# A helical minibinder against a Bacillales receiver domain

The binder covers a mostly helical surface of its target, the cyclic-phosphate processing Receiver domain-containing protein from Bacillales. On this surface, methionine, leucine and other nonpolar side chains lie among positively charged lysines and arginine. The binder has 63 residues and meets the target with two helices.

Target sequence: MKKINVFLDDYRKPPDGFVYVNTIVECLELLRTYEIGHLSLDHDLESKRENGMLLVNIMVREKLSADHITVHSANAVGGKAMYKCLKLAQSSHIYSYDTTLSLRPLPLDSYTPMMLKHYQ

Starting binder sequence: NNLSPEDRERRRAVDQGLLEFFKSEMIEVLEEMKAAGGAGAEELMEEFEQLLDEYIMTARAAQ

The predicted pose of the binder on its target:
Amino acid sequence: MKKINVFLDDYRKPPDGFVYVNTIVECLELLRTYEIGHLSLDHDLESKRENGMLLVNIMVREKLSADHITVHSANAVGGKAMYKCLKLAQSSHIYSYDTTLSLRPLPLDSYTPMMLKHYQ
Amino acid sequence: NNLSPEDRERRRAVDQGLLEFFKSEMIEVLEEMKAAGGAGAEELMEEFEQLLDEYIMTARAAQ
């Protein structure tokens, strides 16, 4: 079965070939159902409480992962927290060292071709 | 969550690492507030509050 790619954001458009979700509930449903190749996560969502940091904490507790996990949040505090949590999960052997972890903030207004190359 | 003892220890390591990270980040924000004098204080206070909330939530979950 081909792996899917997932982009969690409530504002920006997904890269080509990515399944778009805008809540952590929807993102968790995909994580529990499908094998995910590239998962790209925002911190700030419509719900301030059910945000990307909560999602990452649930992922680590349930051992839900992807081949590549990118944190693309422009929120510096929240994005760094999510990334640190994922790195700690990897160094603590909850996630494989084969899992690729990236902190790649995306601007809110537009993407350059170089920024989108990360998702190709 | 009914994790194995090994998995519980791995989760504790993650939680402890997050607590150290949030503490370190809060210290950095306080140092920036001191250096800035008053400029940008509202934004720095918001960052500190977010970090403190994350610290408290992580500490409670780690019990």
């Amino acid at each position: 079965m081909k792996k899917i790619n997932v982009f969690l954001d409530d504002y920006r458009k997904p890269p080509d070939g990515f399944v778009y979700v805008n809540t952590i509930v929807e993102c968790l449903e995909l994580l529990r159902t499908y094998e995910i190749g590239h998962l790209s996560l925002d911190h700030d969502l419509e719900s301030k409480r059910e945000n990307g940091m909560l999602l990452v904490n649930i992922m680590v507790r349930e051992k839900l992962s992807a081949d590549h996990i990118t944190v693309h949040s422009a929120n510096a505090v929240g994005g760094k927290a999510m990334y640190k949590c994922l790195k700690l999960a990897q160094s603590s052997h909850i996630y494989s060292y084969d899992t690729t972890l990236s902190l790649r903030p995306l601007p809110l207004d537009s993407y350059t071709p170089m920024m989108l190359k990360h998702y190709q | 969550n009914n994790l194995s003892p090994e998995d519980r220890e791995r989760r504790r390591a993650v939680d402890q690492g997050l607590l150290e990270f949030f503490k370190s980040e809060m210290i950095e924000v306080l140092e920036e507030m001191k250096a800035a004098g008053g400029a940008g204080a509202e934004e720095l206070m918001e960052e500190f509050e977010q970090l403190l909330d994350e610290y408290i939530m992580t500490a409670r979950a780690a019990q």

All structures and effects on binding here are computed predictions, best read as reasonable guesses rather than measurements. Each variant is made from the best design so far, called the baseline, and compared with it. Substitutions are always in the binder.

## Along helix 2

The first variant changes A to M at position 61, near the end of helix 2, where alanine makes no steady contact with the target. The predicted interface is likely better than that of the starting design.

The methionine lies against target L54, N57 and R61 and makes a backbone hydrogen bond to that arginine. Its length probably lets it reach a surface that alanine cannot. Helix 1 gains contacts too: binder V14 meets target V60, while binder D15 and E25 form salt bridges with target R61 and K80, respectively. The substitution joins the baseline.

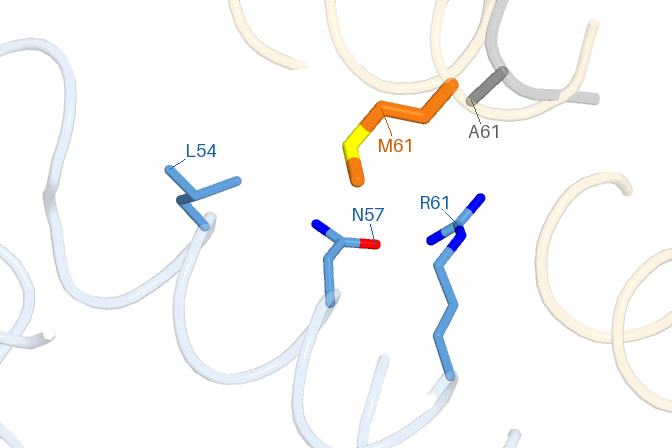
A to M at position 61, with the old side chain in gray, the new one in orange, and target L54, N57 and R61 in blue. The close-ups each come from a single predicted structure, whose polar contacts are dashed; only those that persist from model to model count as bonds in the text.

Earlier in helix 2, E to F at position 47 replaces a glutamate that rests against target V77. With this substitution made, the baseline is predicted to remain the better binder.

The phenylalanine touches the same valine and nothing more, so the contacts do not explain the loss. A large nonpolar ring may simply be left too exposed here. The glutamate stays.

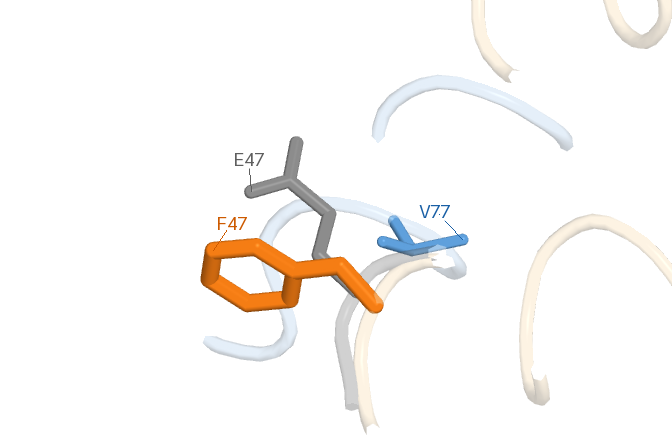
E to F at position 47, beside target V77.

## The middle of helix 1

One variant combines L to Q at position 18 with F to W at position 22. The leucine sits among target M53, K84, C85 and L88, and the phenylalanine touches target M53 and A81. Against the baseline, the variant loses heavily on predicted affinity.

The binder can no longer be placed reliably, so there are no new contacts to interpret. Burying a polar amide in a nonpolar patch could be costly, and tryptophan could crowd its neighbors, but the two effects cannot be separated. Neither substitution is kept.

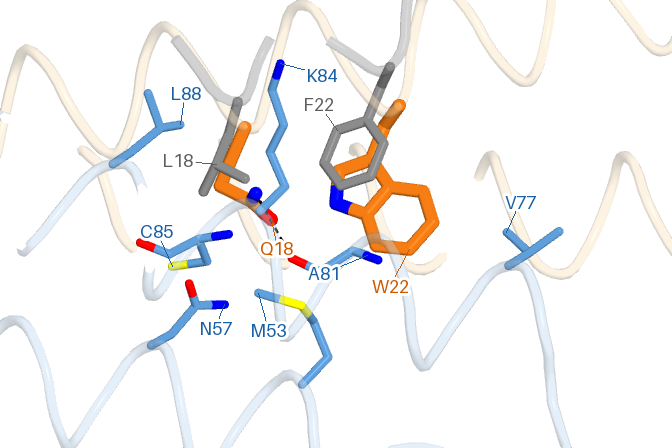
L to Q at position 18 and F to W at position 22, with target M53, N57, V77, A81, K84, C85 and L88.

Another pairs L to Y at position 18, in that same patch, with M to V at position 57, where the helix 2 methionine touches target M53. The prediction classes this pair as strongly affinity-reducing.

Again the binding arrangement is uncertain. Tyrosine may push a hydroxyl group into nonpolar surroundings, while valine is shorter than methionine and less favorable in a helix. Either could contribute, and the baseline stands.

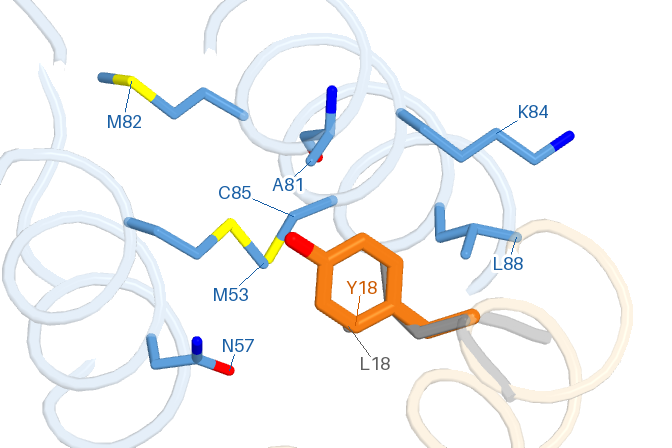
L to Y at position 18, laid onto the earlier design's pose, with target M53, N57, A81, M82, K84, C85 and L88.

F to K at position 21 replaces a ring that lies against target K80 and K84. This substitution is expected to weaken binding greatly.

No dependable model of the complex emerges, but the baseline suggests a reason. A ring can rest on the hydrocarbon stems of the two target lysines, whereas another lysine would offer less nonpolar surface and bring like charges together. The phenylalanine is retained.

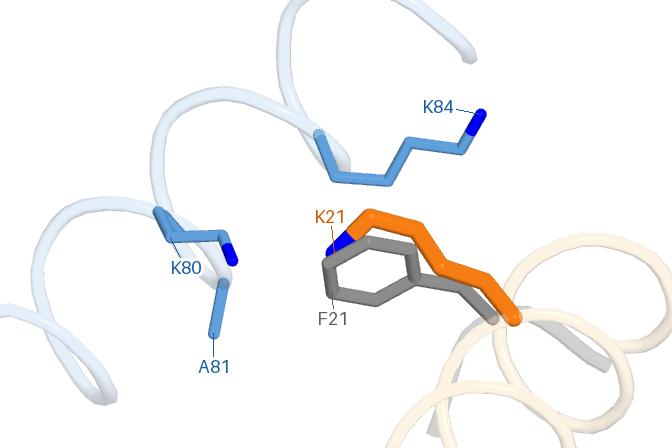
F to K at position 21, laid onto the earlier design's pose, with target K80, A81 and K84.

## Helix 2 near target H43 and V77

E to Y at position 54 replaces a glutamate that hydrogen-bonds to target H43 and touches target M53. The modelled interface is likely better than the baseline's.

Tyrosine preserves both interactions and adds packing against target H43, G78 and A81. Glycine and alanine leave room on a helix surface, and the ring plausibly fills it while the hydroxyl offers a polar partner. The baseline now carries binder Y54 and M61.

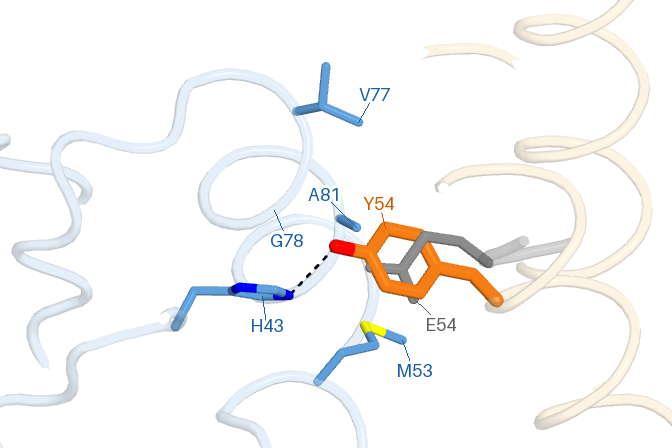
E to Y at position 54, with target H43, M53, V77, G78 and A81.

E to A at position 47 shortens the side chain that rests on target V77. With this change, the variant is predicted to match the baseline as a binder.

Alanine only grazes the valine, which suggests that the glutamate's contact and charge contribute little. The baseline is unchanged.

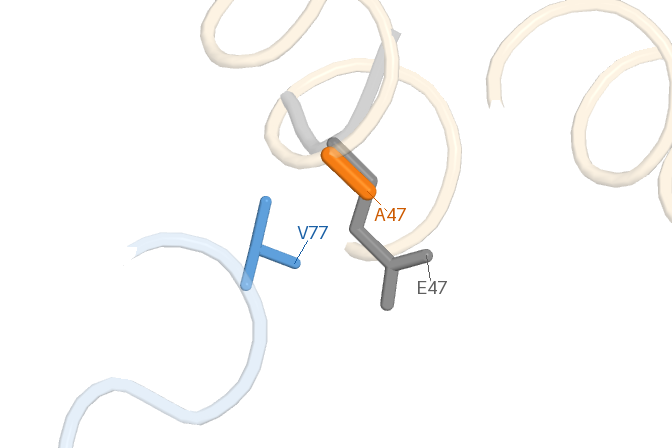
E to A at position 47, beside target V77.

## Acidic positions on both helices

D to A at position 7 comes together with D to P at position 15. These helix 1 aspartates form salt bridges with target K63 and R61, respectively. On computed affinity, the variant loses to the baseline by a wide margin.

Neither new residue keeps a steady contact. Binder R10 also leaves target I94, binder R11 stops packing against target R61, and binder M61 loses its backbone hydrogen bond. The missing charge pairs may matter, and proline, which lacks a backbone amide hydrogen, may distort the helix. This variant cannot apportion the damage, and both aspartates stay.

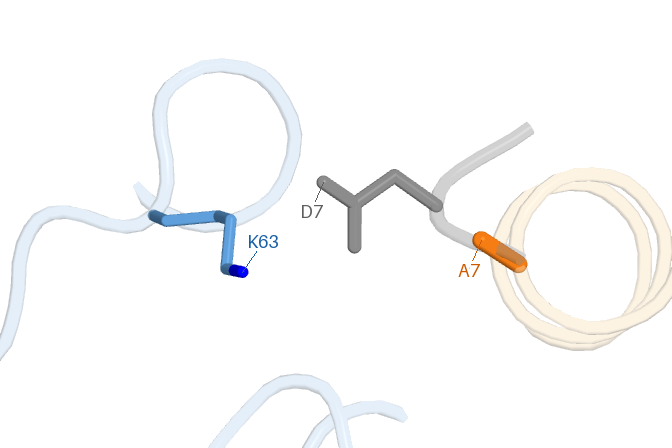
D to A at position 7, beside target K63.

D to S at position 53 alters a helix 2 residue with no lasting target contact. The substitution is classed as affinity-neutral in the prediction.

Serine finds no partner either, as would be expected for a position outside the interface. It is not carried forward.

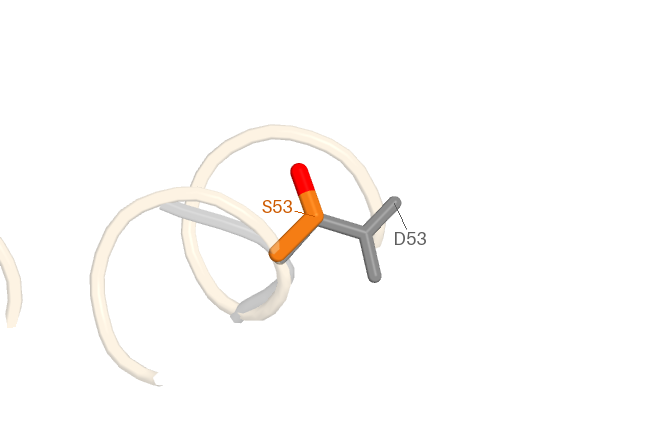
D to S at position 53, with no target residue close enough to be drawn.

## Helix 1 and the N-terminal loop

N to W at position 1 is combined with F to Q at position 21. The asparagine, in the opening loop, has no steady target contact, while the phenylalanine lies on target K80 and K84. The pair is expected to weaken binding.

Tryptophan makes no lasting contact, glutamine just brushes target K84, and binder L18 loses its packing against target M53 and K84. Losing the ring is the more plausible cause, consistent with the lysine variant at position 21, although it is not isolated here. Neither substitution is kept.

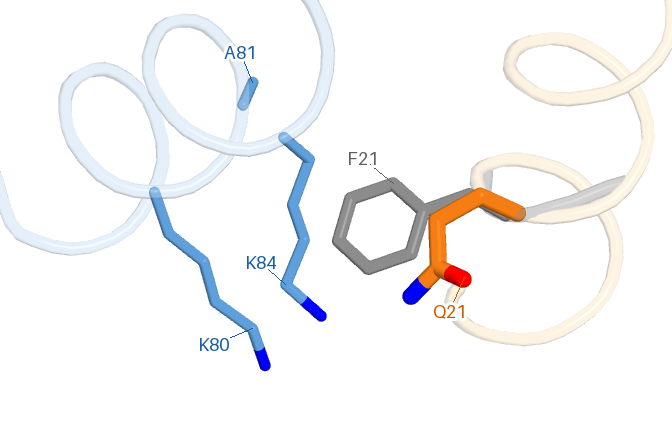
F to Q at position 21, with target K80, A81 and K84.

Next, L to F at position 18 accompanies F to N at position 22. The leucine contacts target M53, K84, C85 and L88, and the original phenylalanine contacts target M53 and A81. The predicted interface is likely about equal to the baseline's.

Binder F18 settles against target M53, A81 and C85, while binder N22 has no steady contact. Elsewhere, binder Q50 gains a hydrogen bond to target N75, and binder V14 loses target V60. The new ring may cover part of the surface that position 22 vacates. Unlike the glutamine and tyrosine tried at position 18, it also has no polar group to bury. The baseline stays as it is.

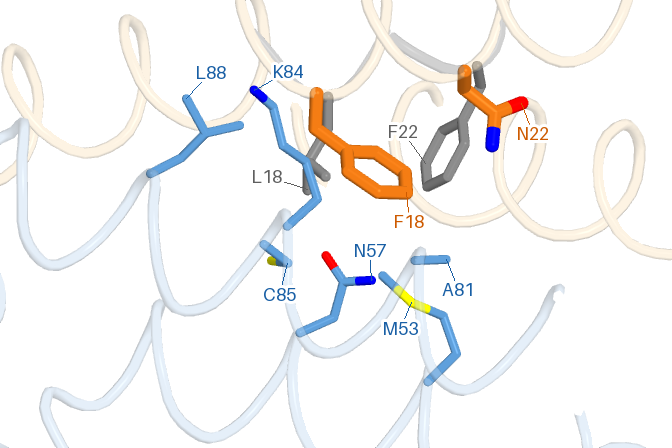
L to F at position 18 and F to N at position 22, with target M53, N57, A81, K84, C85 and L88.

R to I at position 11 is paired with E to A at position 47 on helix 2. The arginine lies against target R61 and hydrogen-bonds to its backbone, and the glutamate touches target V77. Against the baseline, this variant wins on predicted affinity.

Isoleucine contacts target R61 and I94, alanine scarcely reaches target V77, and binder D7 adds packing against target K63. Since the alanine alone is neutral on the same baseline, the gain probably comes from isoleucine. It removes a positive charge next to a target arginine and supplies nonpolar contact, apparently outweighing the lost hydrogen bond. Both substitutions enter the baseline.

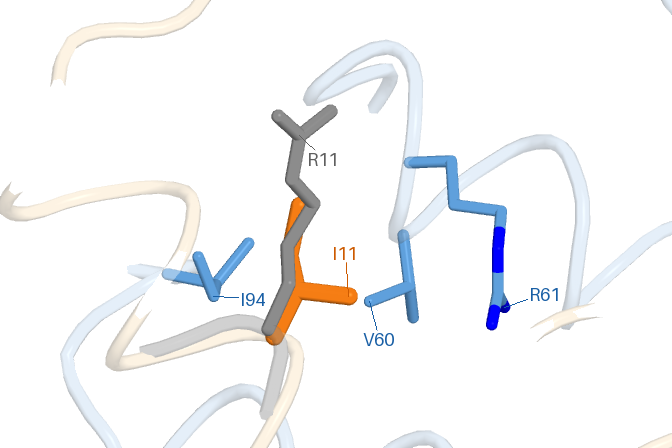
R to I at position 11, with target V60, R61 and I94.

## Around target N57, R61 and K63

L to V at position 3 comes with M to Y at position 57. The loop leucine touches target K63, and the methionine now lies against target M53 and L54. With both substitutions in place, the variant is expected to bind about as well as the baseline.

Valine makes only glancing contact with target R61, and tyrosine rests on target L54 and N57. Binder Y54 loses its packing against target H43, and binder M61 loses both target N57 and its backbone hydrogen bond. The contacts do not make clear why these losses cost so little. Neither substitution is adopted.

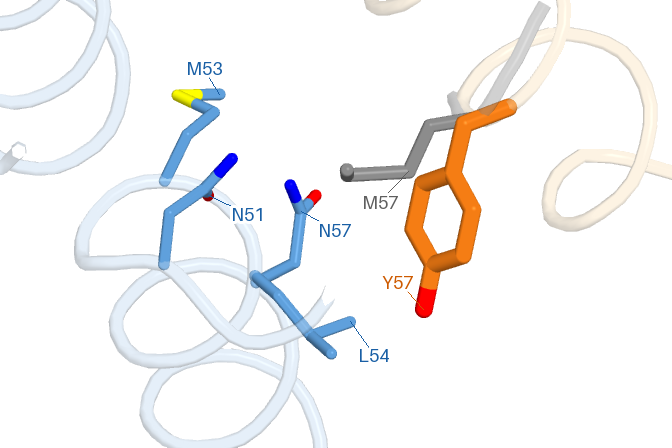
M to Y at position 57, with target N51, M53, L54 and N57.

D to W at position 7 replaces the aspartate that lies against target K63 and forms a salt bridge with it. The variant ties with the baseline on modelled affinity.

Tryptophan spreads across target R61, K63 and I94. Binder R10 gains a hydrogen bond to the backbone of target H93, and binder I11 reaches target V60. However, binder M57 loses target M53 and L54, and binder M61 loses its backbone hydrogen bond. The gains on helix 1 may be offset by the missing salt bridge and the losses on helix 2. The aspartate stays.

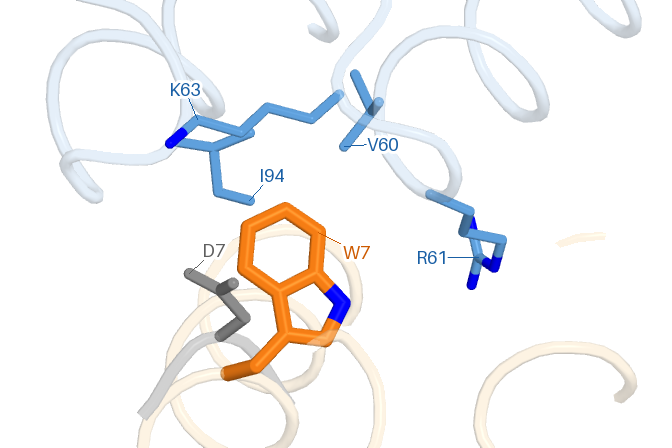
D to W at position 7, with target V60, R61, K63 and I94.

T to W at position 58 enlarges a helix 2 residue that only skims target N57 and R61. The prediction puts this substitution in the affinity-reducing class.

Tryptophan reaches target M53, N57 and C85, while binder F22 loses target A81. The bulky ring may intrude on a patch that helix 1 already occupies, so its added contacts need not mean a better fit. Threonine is retained.

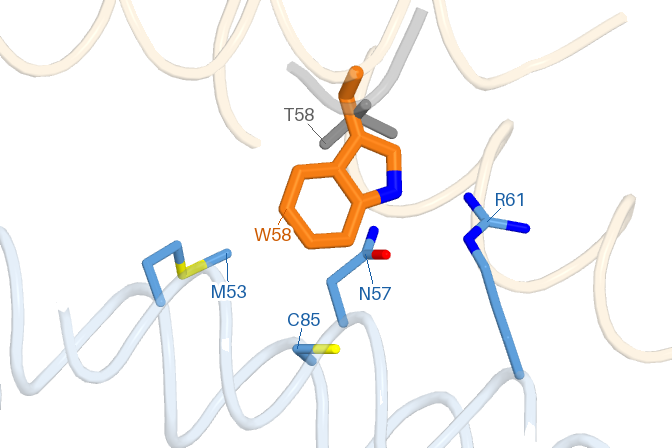
T to W at position 58, with target M53, N57, R61 and C85.

## Around target A81 and V77

F to N at position 22, now on its own, removes the ring that touches target M53 and A81. It is expected to leave binding about as it is.

Asparagine hardly reaches target A81, but binder F21 picks up that contact, while binder L18 loses target K84. Neighboring side chains apparently cover enough of this surface to make the ring dispensable. The baseline keeps its phenylalanine.

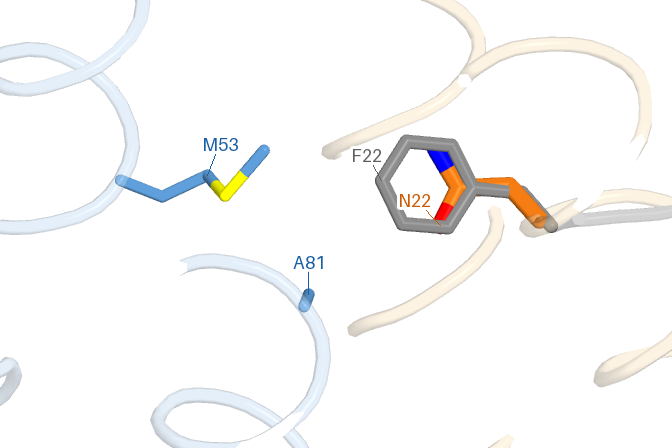
F to N at position 22, with target M53 and A81.

Q to T at position 50 changes a helix 2 glutamine that rests against target V77. The computed interface is likely on a par with the baseline's.

Threonine touches the same valine, so the extra length of glutamine seems unnecessary. The substitution is not carried forward.

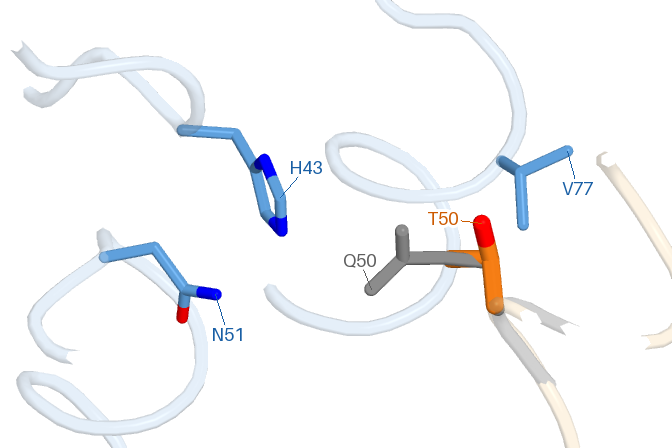
Q to T at position 50, with target H43, N51 and V77.

## The whole interface

The best design overall carries R to I at position 11, E to A at position 47, E to Y at position 54 and A to M at position 61. It is predicted to bind far better than the starting design, and its interface is modelled with confidence.

Final binder sequence: NNLSPEDRERIRAVDQGLLEFFKSEMIEVLEEMKAAGGAGAEELMEAFEQLLDYYIMTARMAQ

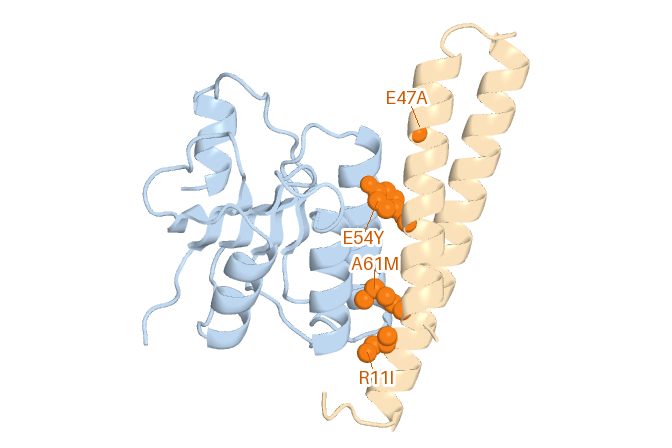
The final complex, with the target in pale blue, the binder in pale orange, and side chains that differ from the start as orange spheres.

On helix 1, the predictions favor a nonpolar stripe. Binder I11 meets target R61 and I94, and binder V14 meets target V60, L88 and A89. Position 18 suits leucine against target M53, K84, C85 and L88, with phenylalanine tolerated alongside asparagine at position 22. Position 21 favors a phenylalanine ring across target K80 and K84. Beside this stripe, binder D7, D15 and E25 pair with target K63, R61 and K80, although tryptophan can stand in at position 7.

On helix 2, the predictions favor tyrosine at position 54, which both packs and hydrogen-bonds to target H43, and a long, flexible methionine at position 61. Binder positions 22, 47, 50 and 53 accept smaller side chains with little predicted change.

The predictions argue against positive charge at binder positions 11 and 21, which face basic target residues, and against bulky rings at positions 47 and 58. Polar groups at positions 18 and 21 and proline within helix 1 also look best avoided, though that advice rests largely on variants with paired substitutions.